The target was oxytocin-neurophysin 1 from Theria, possibly a single domain of the protein: SPAPSRQCLPCGPGGKGRCFGPSICCGDELGCFVGTAEALRCQEENYLPSPCQSGQKACGSGGRCAAAGICCSPDGCRSDPACDPEAAFSQH

The starting design was a minibinder of 79 residues: MSEEVLKKFEEFLKKNPPPKPKKGEAPIIFRAPEGDIYVVTRSKKLLEEMKKYFKKFEELTGVKLKAEQEGNVIRYEEQ

Predicted complex (target, then binder):
Amino acid sequence: SPAPSRQCLPCGPGGKGRCFGPSICCGDELGCFVGTAEALRCQEENYLPSPCQSGQKACGSGGRCAAAGICCSPDGCRSDPACDPEAAFSQH
Amino acid sequence: MSEEVLKKFEEFLKKNPPPKPKKGEAPIIFRAPEGDIYVVTRSKKLLEEMKKYFKKFEELTGVKLKAEQEGNVIRYEEQ
């Protein structure tokens, strides 16, 4: 298929998150839920016919910035200053 | 944590959104393979708000949790 053109399924409390992996749900107002029931819906992406990709900024090895200061890859999430909203303003 | 407790947490989240993070202070909430829930954040303020949030969970559901904190990480396990 061509590169993904849509964000992945919504997930998490109030539908405010997006899937970043089969067990990863993140949102700017939430942070990241990994391996909890909030991310369970994200396994549904396996049954959808079109590929997806959430997040705009690459980080780490194969990851995407999933929330402020958090990098997620299929293996999980970790704190990563590369994902801070604006590095020049990290003091805020 | 048992699957029953994790289901109660899911239901709690639907009615009780977690504290909103401030810029650059988003938490990671992850379930370890042994079933415990970890909360990780660089923000001391948000970490304290998350402790209050989990206390509310205990009060509303009757679930009792044991919390162990090391630095920016809290580990929650079912008592």
């Amino acid at each position: 298929s061509p590169a993904p053109s849509r964000q992945c399924l919504p997930c998490g409390p109030g539908g405010k998150g997006r899937c970043f992996g089969p067990s990863i749900c993140c949102g700017d107002e939430l942070g990241c839920f990994v391996g909890t029931a909030e991310a369970l819906r994200c396994q549904e992406e396996n049954y959808l016919p079109s590929p997806c990709q959430s997040g705009q900024k690459a980080c780490g090895s194969g990851g995407r910035c999933a929330a402020a200061g958090i990098c997620c890859s299929p293996d999980g999430c970790r704190s990563d200053p590369a994902c801070d909203p604006e590095a020049a303003f990290s003091q805020h | 944590m048992s699957e029953e407790v994790l289901k109660k947490f899911e239901e709690f989240l639907k009615k009780n959104p977690p504290p909103k993070p401030k810029k650059g202070e988003a938490p990671i909430i992850f379930r370890a393979p042994e079933g415990d829930i970890y909360v990780v954040t660089r923000s001391k303020k948000l970490l304290e708000e998350m402790k209050k949030y989990f206390k509310k969970f205990e009060e509303l559901t009757g679930v009792k949790l044991k919390a162990e904190q090391e630095g920016n990480v809290i580990r929650y396990e079912e008592q």

The site centred on the target strand from Leu30 to Val34. The binder's first strand ran alongside it, with Pro27, Ile29 and Arg31 forming backbone hydrogen bonds to target Cys32 and Val34, while binder Ile28 rested against target Ile70, Cys77 and Arg78. The binder's first helix met target Phe33, Ala37 and Glu38, and salt bridges joined binder Lys20 to target Glu29 and binder Arg42 to target Asp84.

All structures were computed, and every binding outcome was inferred from them without any measurement. Each round was made from, and compared with, the best design so far, called the parent sequence.

## Round 1: Positions 20, 26 and 31

With p.Lys20Tyr, p.Ala26Tyr and p.Arg31Tyr, predicted affinity fell sharply. No reliable binding pose emerged. In the parent sequence, Lys20 had paired with target Glu29, Ala26 had grazed the region around target Ile70, and Arg31 had lain against target Gly35. Lost charge or added bulk could have been responsible, but the mutations were not separated.

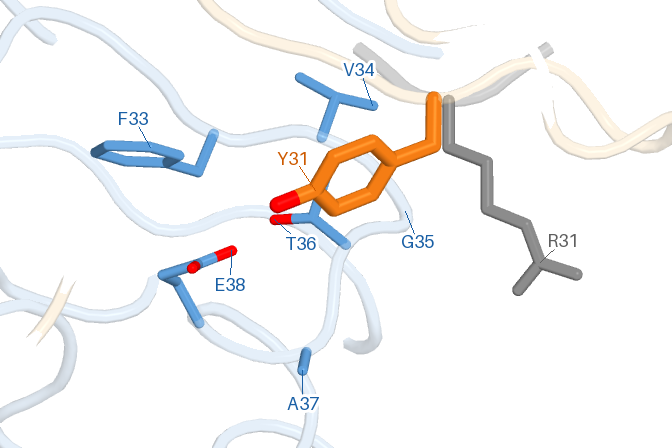
Binder p.Arg31Tyr, laid onto the parent pose near target Phe33 to Glu38, with the old side chain gray, the new one orange and target residues blue. Here and below, any dashes link polar atoms that lie close in one sampled model; the text follows the consensus of the predictions, so the two can differ.

## Round 2: Positions 29, 30 and 42

The combination of p.Ile29Leu, p.Phe30Tyr and p.Arg42Tyr had a strongly negative predicted effect. The complex could not be modelled with confidence. Binder Ile29 and Phe30 had packed against target Phe33 and Val34 along the paired strands. Leucine is less suited to strands than isoleucine, and tyrosine could not replace Arg42's salt bridge to target Asp84; either may have contributed.

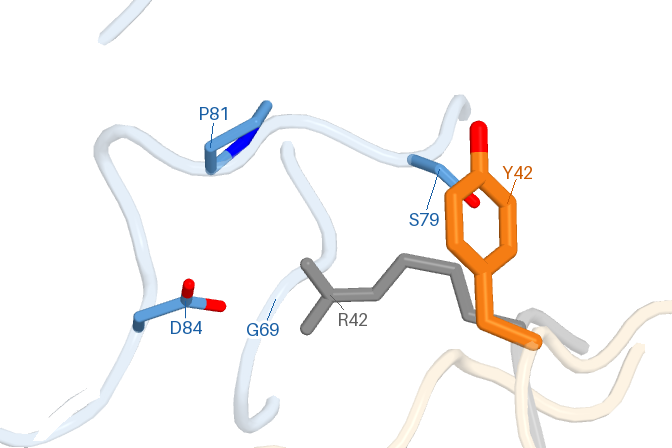
Binder p.Arg42Tyr, laid onto the parent pose near target Ser79, Pro81 and Asp84.

## Round 3: Position 10

On its own, p.Glu10Ile made predicted affinity fall steeply. Glu10, in the binder's first helix, had leaned on target Ala37, and the variant had no dependable pose. A hydrophobic side chain might seem a natural partner for alanine, but this position may have favored a polar residue able to face water as well.

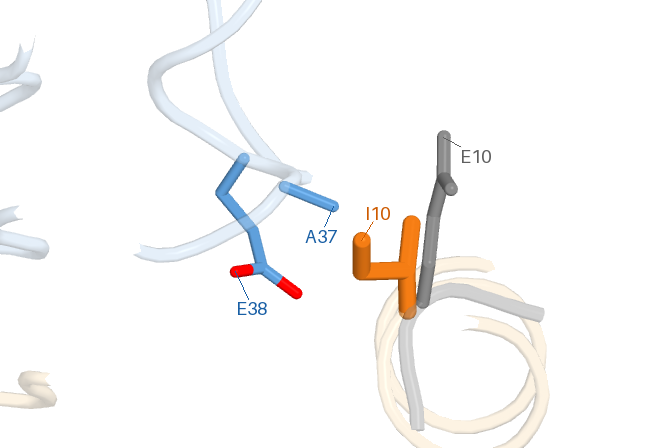
Binder p.Glu10Ile, laid onto the parent pose beside target Ala37 and Glu38.

## Round 4: Position 30

Predicted affinity rose with p.Phe30Glu. In the binder's first strand, glutamate packed against target Val34 just as phenylalanine had, so the contacts did not explain the gain. Possibly its methylene groups supplied enough packing, while its carboxylate tolerated exposure better than a ring. Glu30 entered the parent sequence.

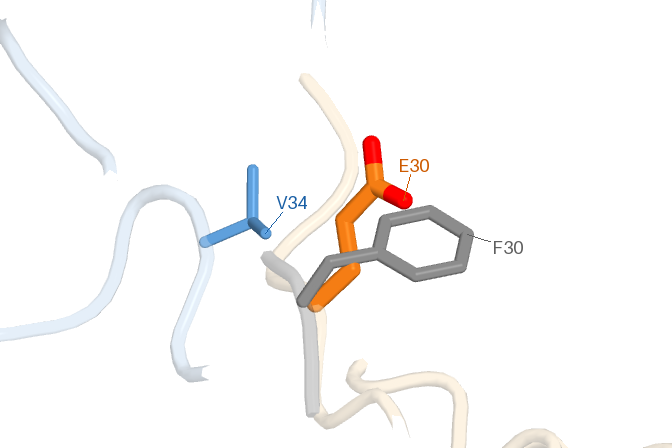
Binder p.Phe30Glu beside target Val34.

## Round 5: Position 18

The predicted effect of p.Pro18Met was positive. Proline, in the loop after the binder's first helix, had made no lasting contact with the target, whereas methionine reached target Leu30 and Phe33. Its long, flexible, nonpolar side chain probably covered a hydrophobic patch that had gone unused. Met18 was carried forward.

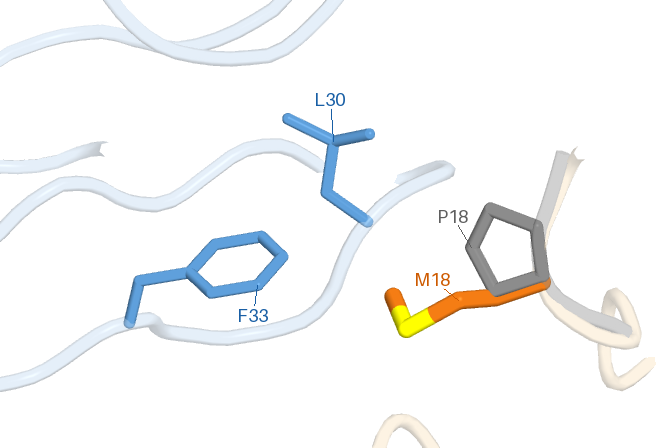
Binder p.Pro18Met with target Leu30 and Phe33.

## Round 6: Positions 25, 27 and 29

Together, p.Glu25Lys, p.Pro27Gln and p.Ile29Lys caused a large fall in predicted affinity. The variant found no convincing pose. Binder Glu25 had only brushed target Ala68, but Pro27 and Ile29 had belonged to the strand pairing and packed on target Gly31 and Phe33. Polar side chains may have suited that surface poorly, although no single mutation could be blamed.

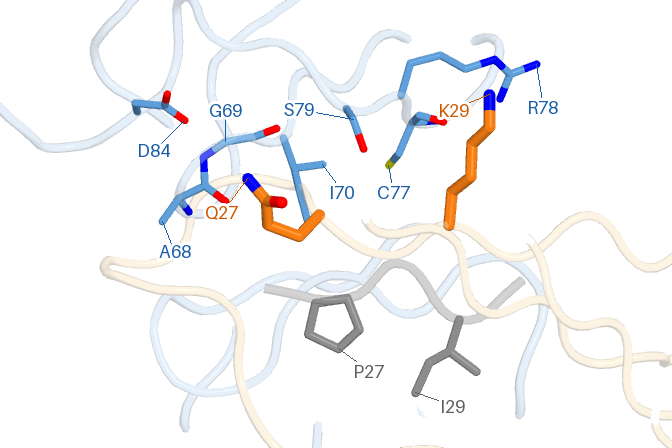
Binder p.Ile29Lys and p.Pro27Gln, laid onto the parent pose, with target Ala68 to Ile70, Cys77 to Ser79 and Asp84.

## Round 7: Position 27

After p.Pro27Leu, predicted affinity was essentially unchanged. Leucine preserved the backbone hydrogen bond to target Cys32 but gave up proline's packing on target Gly31. Meanwhile binder Pro21 gained contact with target Leu30, and binder Ala26 with target Gly69 and Ile70. These shifts may have cancelled out, and the parent sequence kept proline.

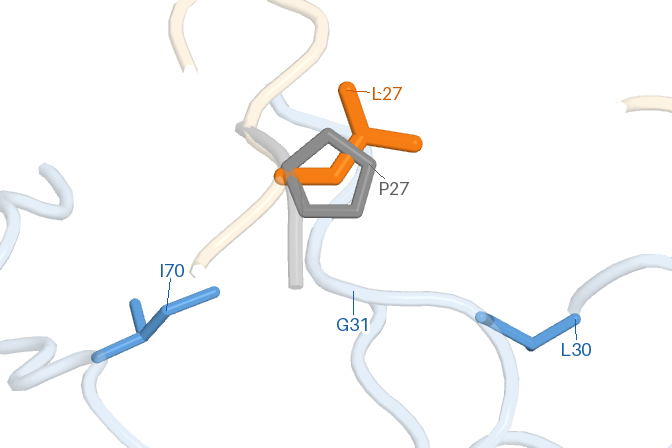
Binder p.Pro27Leu near target Leu30, Gly31 and Ile70.

## Round 8: Position 18

The mutation p.Met18Phe had a negative predicted effect. Phenylalanine still met target Phe33 but no longer reached target Leu30, and binder Leu13 lost its own contact with Phe33. A rigid ring apparently fitted this patch less well than a flexible chain, so Met18 stayed.

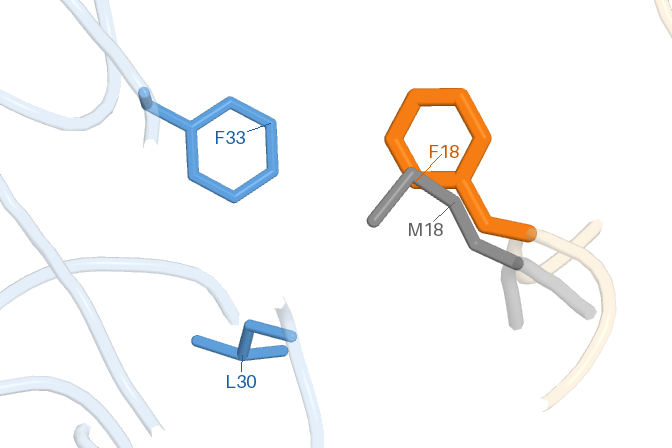
Binder p.Met18Phe with target Leu30 and Phe33.

## Round 9: Positions 13, 20 and 28

Predicted affinity fell markedly under p.Leu13Gly, p.Lys20Leu and p.Ile28Val. No trustworthy complex was obtained. Binder Leu13 had packed on target Phe33 and Glu38, and Ile28 on target Ile70, Cys77 and Arg78, while Lys20 by then scarcely reached target Glu29. Glycine tends to weaken helices and valine shortened a well-packed side chain, but their shares in the loss were unknown.

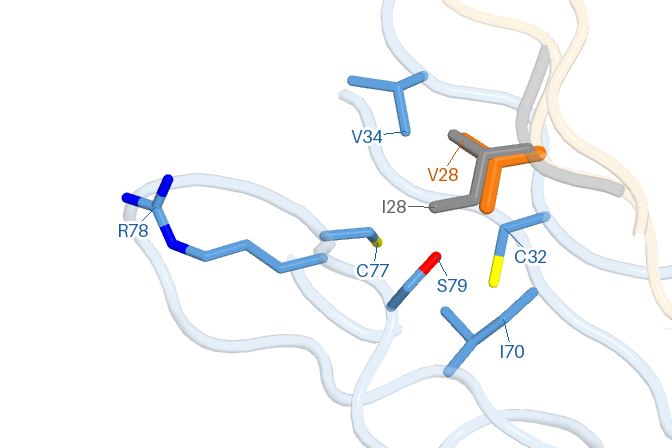
Binder p.Ile28Val among target Cys32, Val34, Ile70 and Cys77 to Ser79.

## Round 10: Position 42

The single mutation p.Arg42Ala had a large negative predicted effect. From a binder loop, arginine had packed on target Ser79 and formed a salt bridge with target Asp84; alanine held no stable contact. This acidic edge of the site appeared to need a long, positively charged partner, and Arg42 remained.

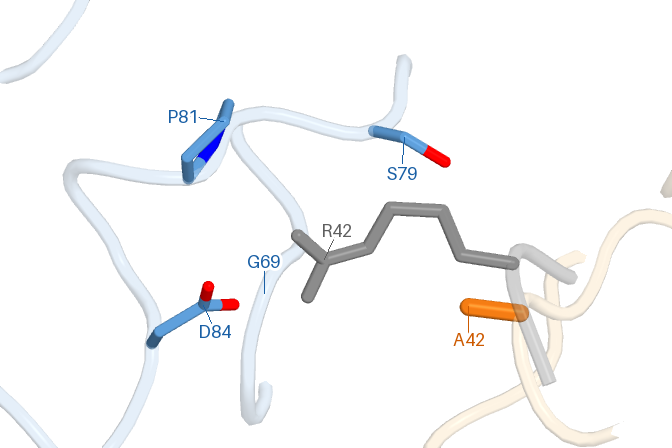
Binder p.Arg42Ala facing target Gly69, Ser79, Pro81 and Asp84.

## Round 11: Positions 18, 25 and 28

Introducing p.Met18Trp, p.Glu25Trp and p.Ile28Trp brought a steep fall in predicted affinity. The binder could not be placed reliably. Its Met18 had fitted against target Leu30 and Phe33, Ile28 against target Ile70, Cys77 and Arg78, and Glu25 had skimmed target Ala68. Crowding by the large indole rings was a plausible cause, though where it arose was unresolved.

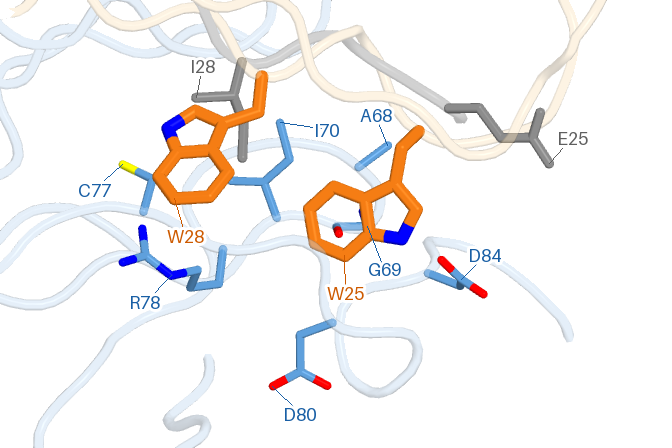
Binder p.Ile28Trp and p.Glu25Trp, laid onto the parent pose near target Ala68 to Ile70, Cys77, Arg78, Asp80 and Asp84.

## Round 12: Position 13

With p.Leu13Tyr, predicted affinity fell. Tyrosine packed on target Pro13 in place of leucine's partners, target Phe33 and Glu38, and binder Glu10 lost touch with target Ala37. The larger side chain probably disturbed the seating of the first helix, and it was not retained.

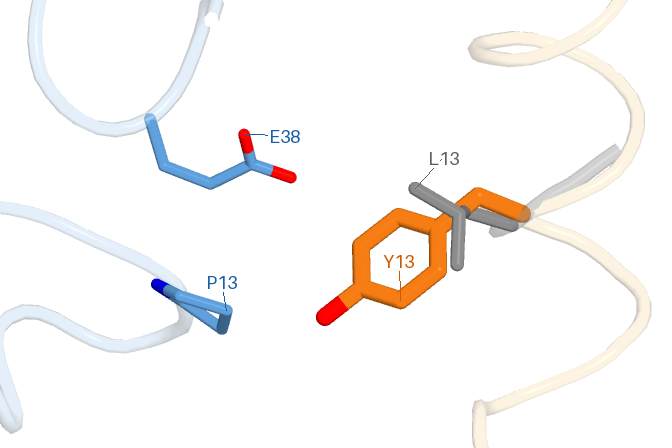
Binder p.Leu13Tyr near target Pro13 and Glu38, with the old binder laid onto the new pose.

## Round 13: Positions 13, 27 and 46

The predicted effect of p.Leu13Val, p.Pro27Leu and p.Leu46Met was positive. Binder Val13 only grazed target Glu38, Leu27 kept the backbone bond to target Cys32, and position 46, in the second helix, made no steady target contact before or after. Binder Pro21 gained packing on target Leu30, and Ala26 on target Ile70. Similar contacts had accompanied p.Pro27Leu alone without benefit, so they did not readily explain the rise. All three mutations joined the parent sequence.

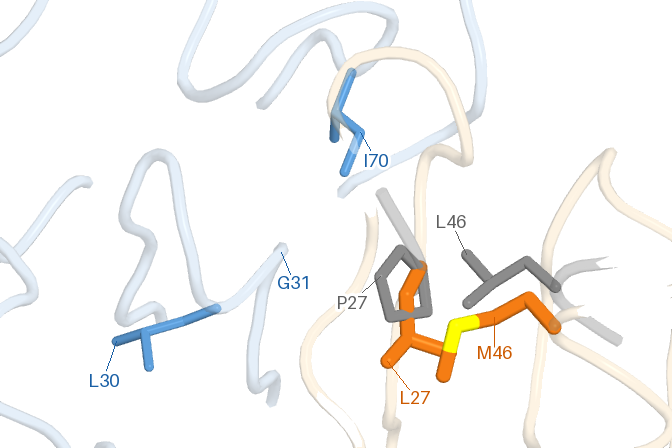
Binder p.Pro27Leu and p.Leu46Met, with target Leu30, Gly31 and Ile70.

## Round 14: Positions 10, 26 and 37

Predicted affinity fell heavily with p.Glu10Phe, p.Ala26Gly and p.Ile37Asn. The resulting pose was too uncertain to interpret. Glycine removed the methyl group that had touched target Gly69 and Ile70, and phenylalanine put a hydrophobic residue at the position facing target Ala37. Binder Ile37 had hardly met target Thr36, but asparagine might have weakened the binder's second strand. These possibilities could not be distinguished.

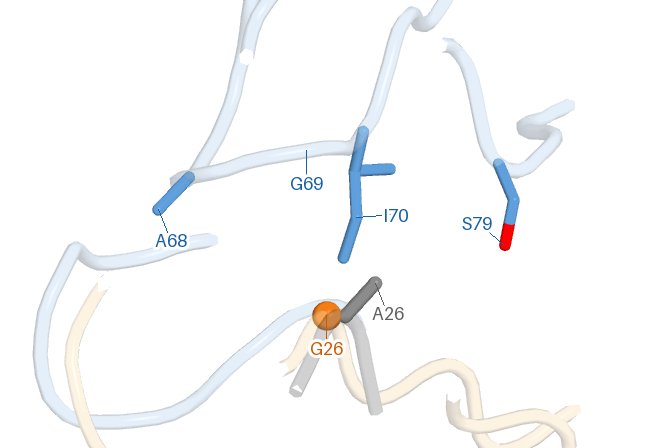
Binder p.Ala26Gly near target Ala68, Gly69, Ile70 and Ser79.

## Round 15: Positions 10, 31 and 42

Combining p.Glu10Val, p.Arg31Glu and p.Arg42Tyr had a strongly negative predicted effect. Binder Val10 still touched target Ala37, and Glu31 kept the backbone bond to target Val34 while its packing moved from Gly35 to Thr36. Tyr42 lay against target Ser79, but the salt bridge to Asp84 was gone. That loss echoed round 10, although the other mutations may also have cost something.

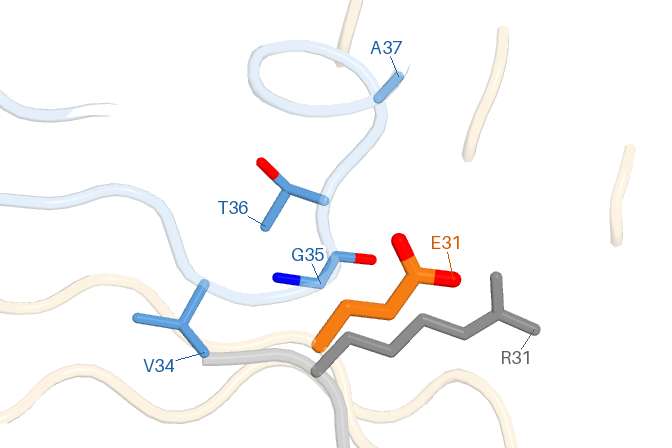
Binder p.Arg31Glu along target Val34 to Ala37.

## Round 16: Positions 28, 30 and 31

A large fall in predicted affinity followed p.Ile28Val, p.Glu30Asn and p.Arg31Thr. No credible binding arrangement remained. All three lay in the binder's first strand, where the old residues had packed on the target's Ile70 region, Val34 and Gly35, respectively. Shorter side chains may have left this surface poorly covered, though none was examined alone.

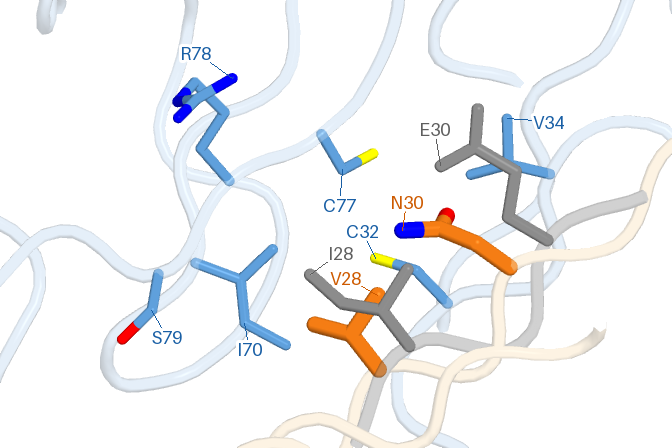
Binder p.Ile28Val and p.Glu30Asn with target Cys32, Val34, Ile70 and Cys77 to Ser79.

## Round 17: Positions 20, 31 and 42

For p.Lys20Thr, p.Arg31Glu and p.Arg42Tyr, the predicted effect was strongly negative. Binder Thr20 touched target Glu29 without lysine's salt bridge, and Tyr42 packed on target Ser79 without pairing with Asp84. Glu31 retained its backbone bond and again shifted toward target Thr36. As in round 15, both arginines had been replaced, suggesting that lost positive charge mattered at this acidic site.

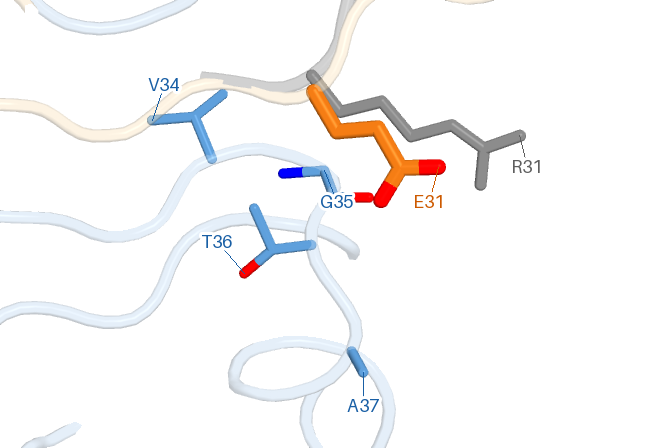
Binder p.Arg31Glu beside target Val34, Gly35, Thr36 and Ala37.

## Round 18: Positions 10, 26 and 41

With p.Glu10Asp, p.Ala26Met and p.Thr41Ser, predicted affinity rose. Binder Asp10 preserved both the negative charge and the contact with target Ala37. Met26 kept alanine's packing on target Ile70 and exchanged Gly69 for Ser79, while position 41, in the second strand, still had no steady target partner. Methionine's reach may have helped, but it was not isolated. The gain came despite the loss of binder Lys20's salt bridge to target Glu29, and all three mutations were kept.

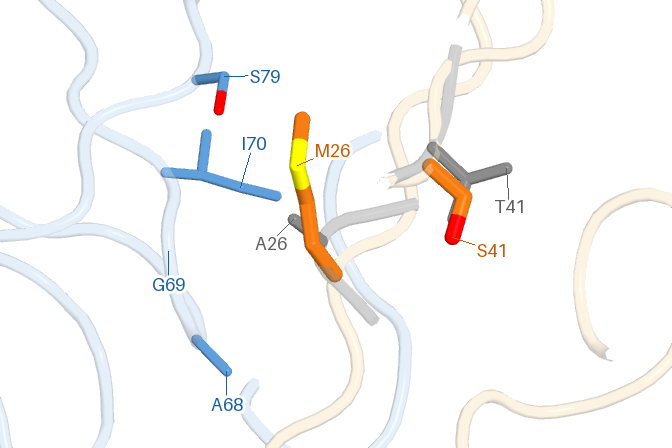
Binder p.Ala26Met and p.Thr41Ser, with target Ala68 to Ile70 and Ser79.

## Round 19: Positions 10, 20 and 29

Predicted affinity fell sharply with p.Asp10Glu, p.Lys20Tyr and p.Ile29Arg. The restored Glu10 made no steady target contact. Binder Tyr20 traded lysine's proximity to the like-charged target Lys16 for packing on target Pro13 and Leu30. Arg29 kept the strand pairing and the contact with target Phe33, adding a hydrogen bond to the backbone of target Leu30. These added contacts left the fall unexplained, though placing a charge against a nonpolar surface may have been costly.

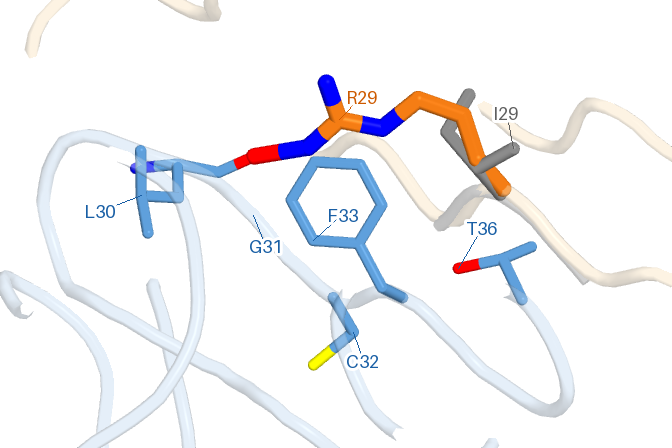
Binder p.Ile29Arg near target Leu30 to Phe33 and Thr36.

## What the target favored

The best design came from round 18, with predicted affinity far above that of the starting design and a confidently modelled interface: MSEEVLKKFDEFVKKNPMPKPKKGEMLIIERAPEGDIYVVSRSKKMLEEMKKYFKKFEELTGVKLKAEQEGNVIRYEEQ

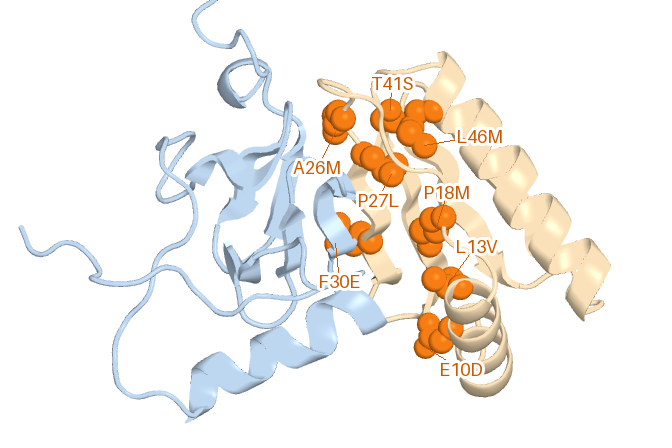
The whole final complex, with the target pale blue, the binder pale orange and side chains that differ from the start as orange spheres.

The predictions favored a binder strand, residues 27 to 31, paired through its backbone with target Cys32 and Val34. Its best form had Ile28 against target Ile70, Cys77 and Arg78, Ile29 against target Phe33, and Arg31 hydrogen bonded to the backbone of target Gly35. Every variant that replaced one of these three fared much worse, though always alongside other mutations. Position 27 accepted proline or leucine, and position 30 preferred glutamate to phenylalanine.

Around that strand, single mutations gave the clearest support to Arg42, paired with target Asp84, and to a flexible, nonpolar Met18 at target Phe33. An acidic residue at position 10 suited the contact with target Ala37. Met26 against target Ile70 and Ser79, and a modest aliphatic residue at position 13, belonged to improved combinations, while the salt bridge from Lys20 appeared dispensable.

The changes to avoid, according to the predictions, were loss of Arg42, isoleucine and probably other hydrophobic residues at position 10, aromatic rings at positions 13 and 18, and, less certainly, a positive charge at position 29.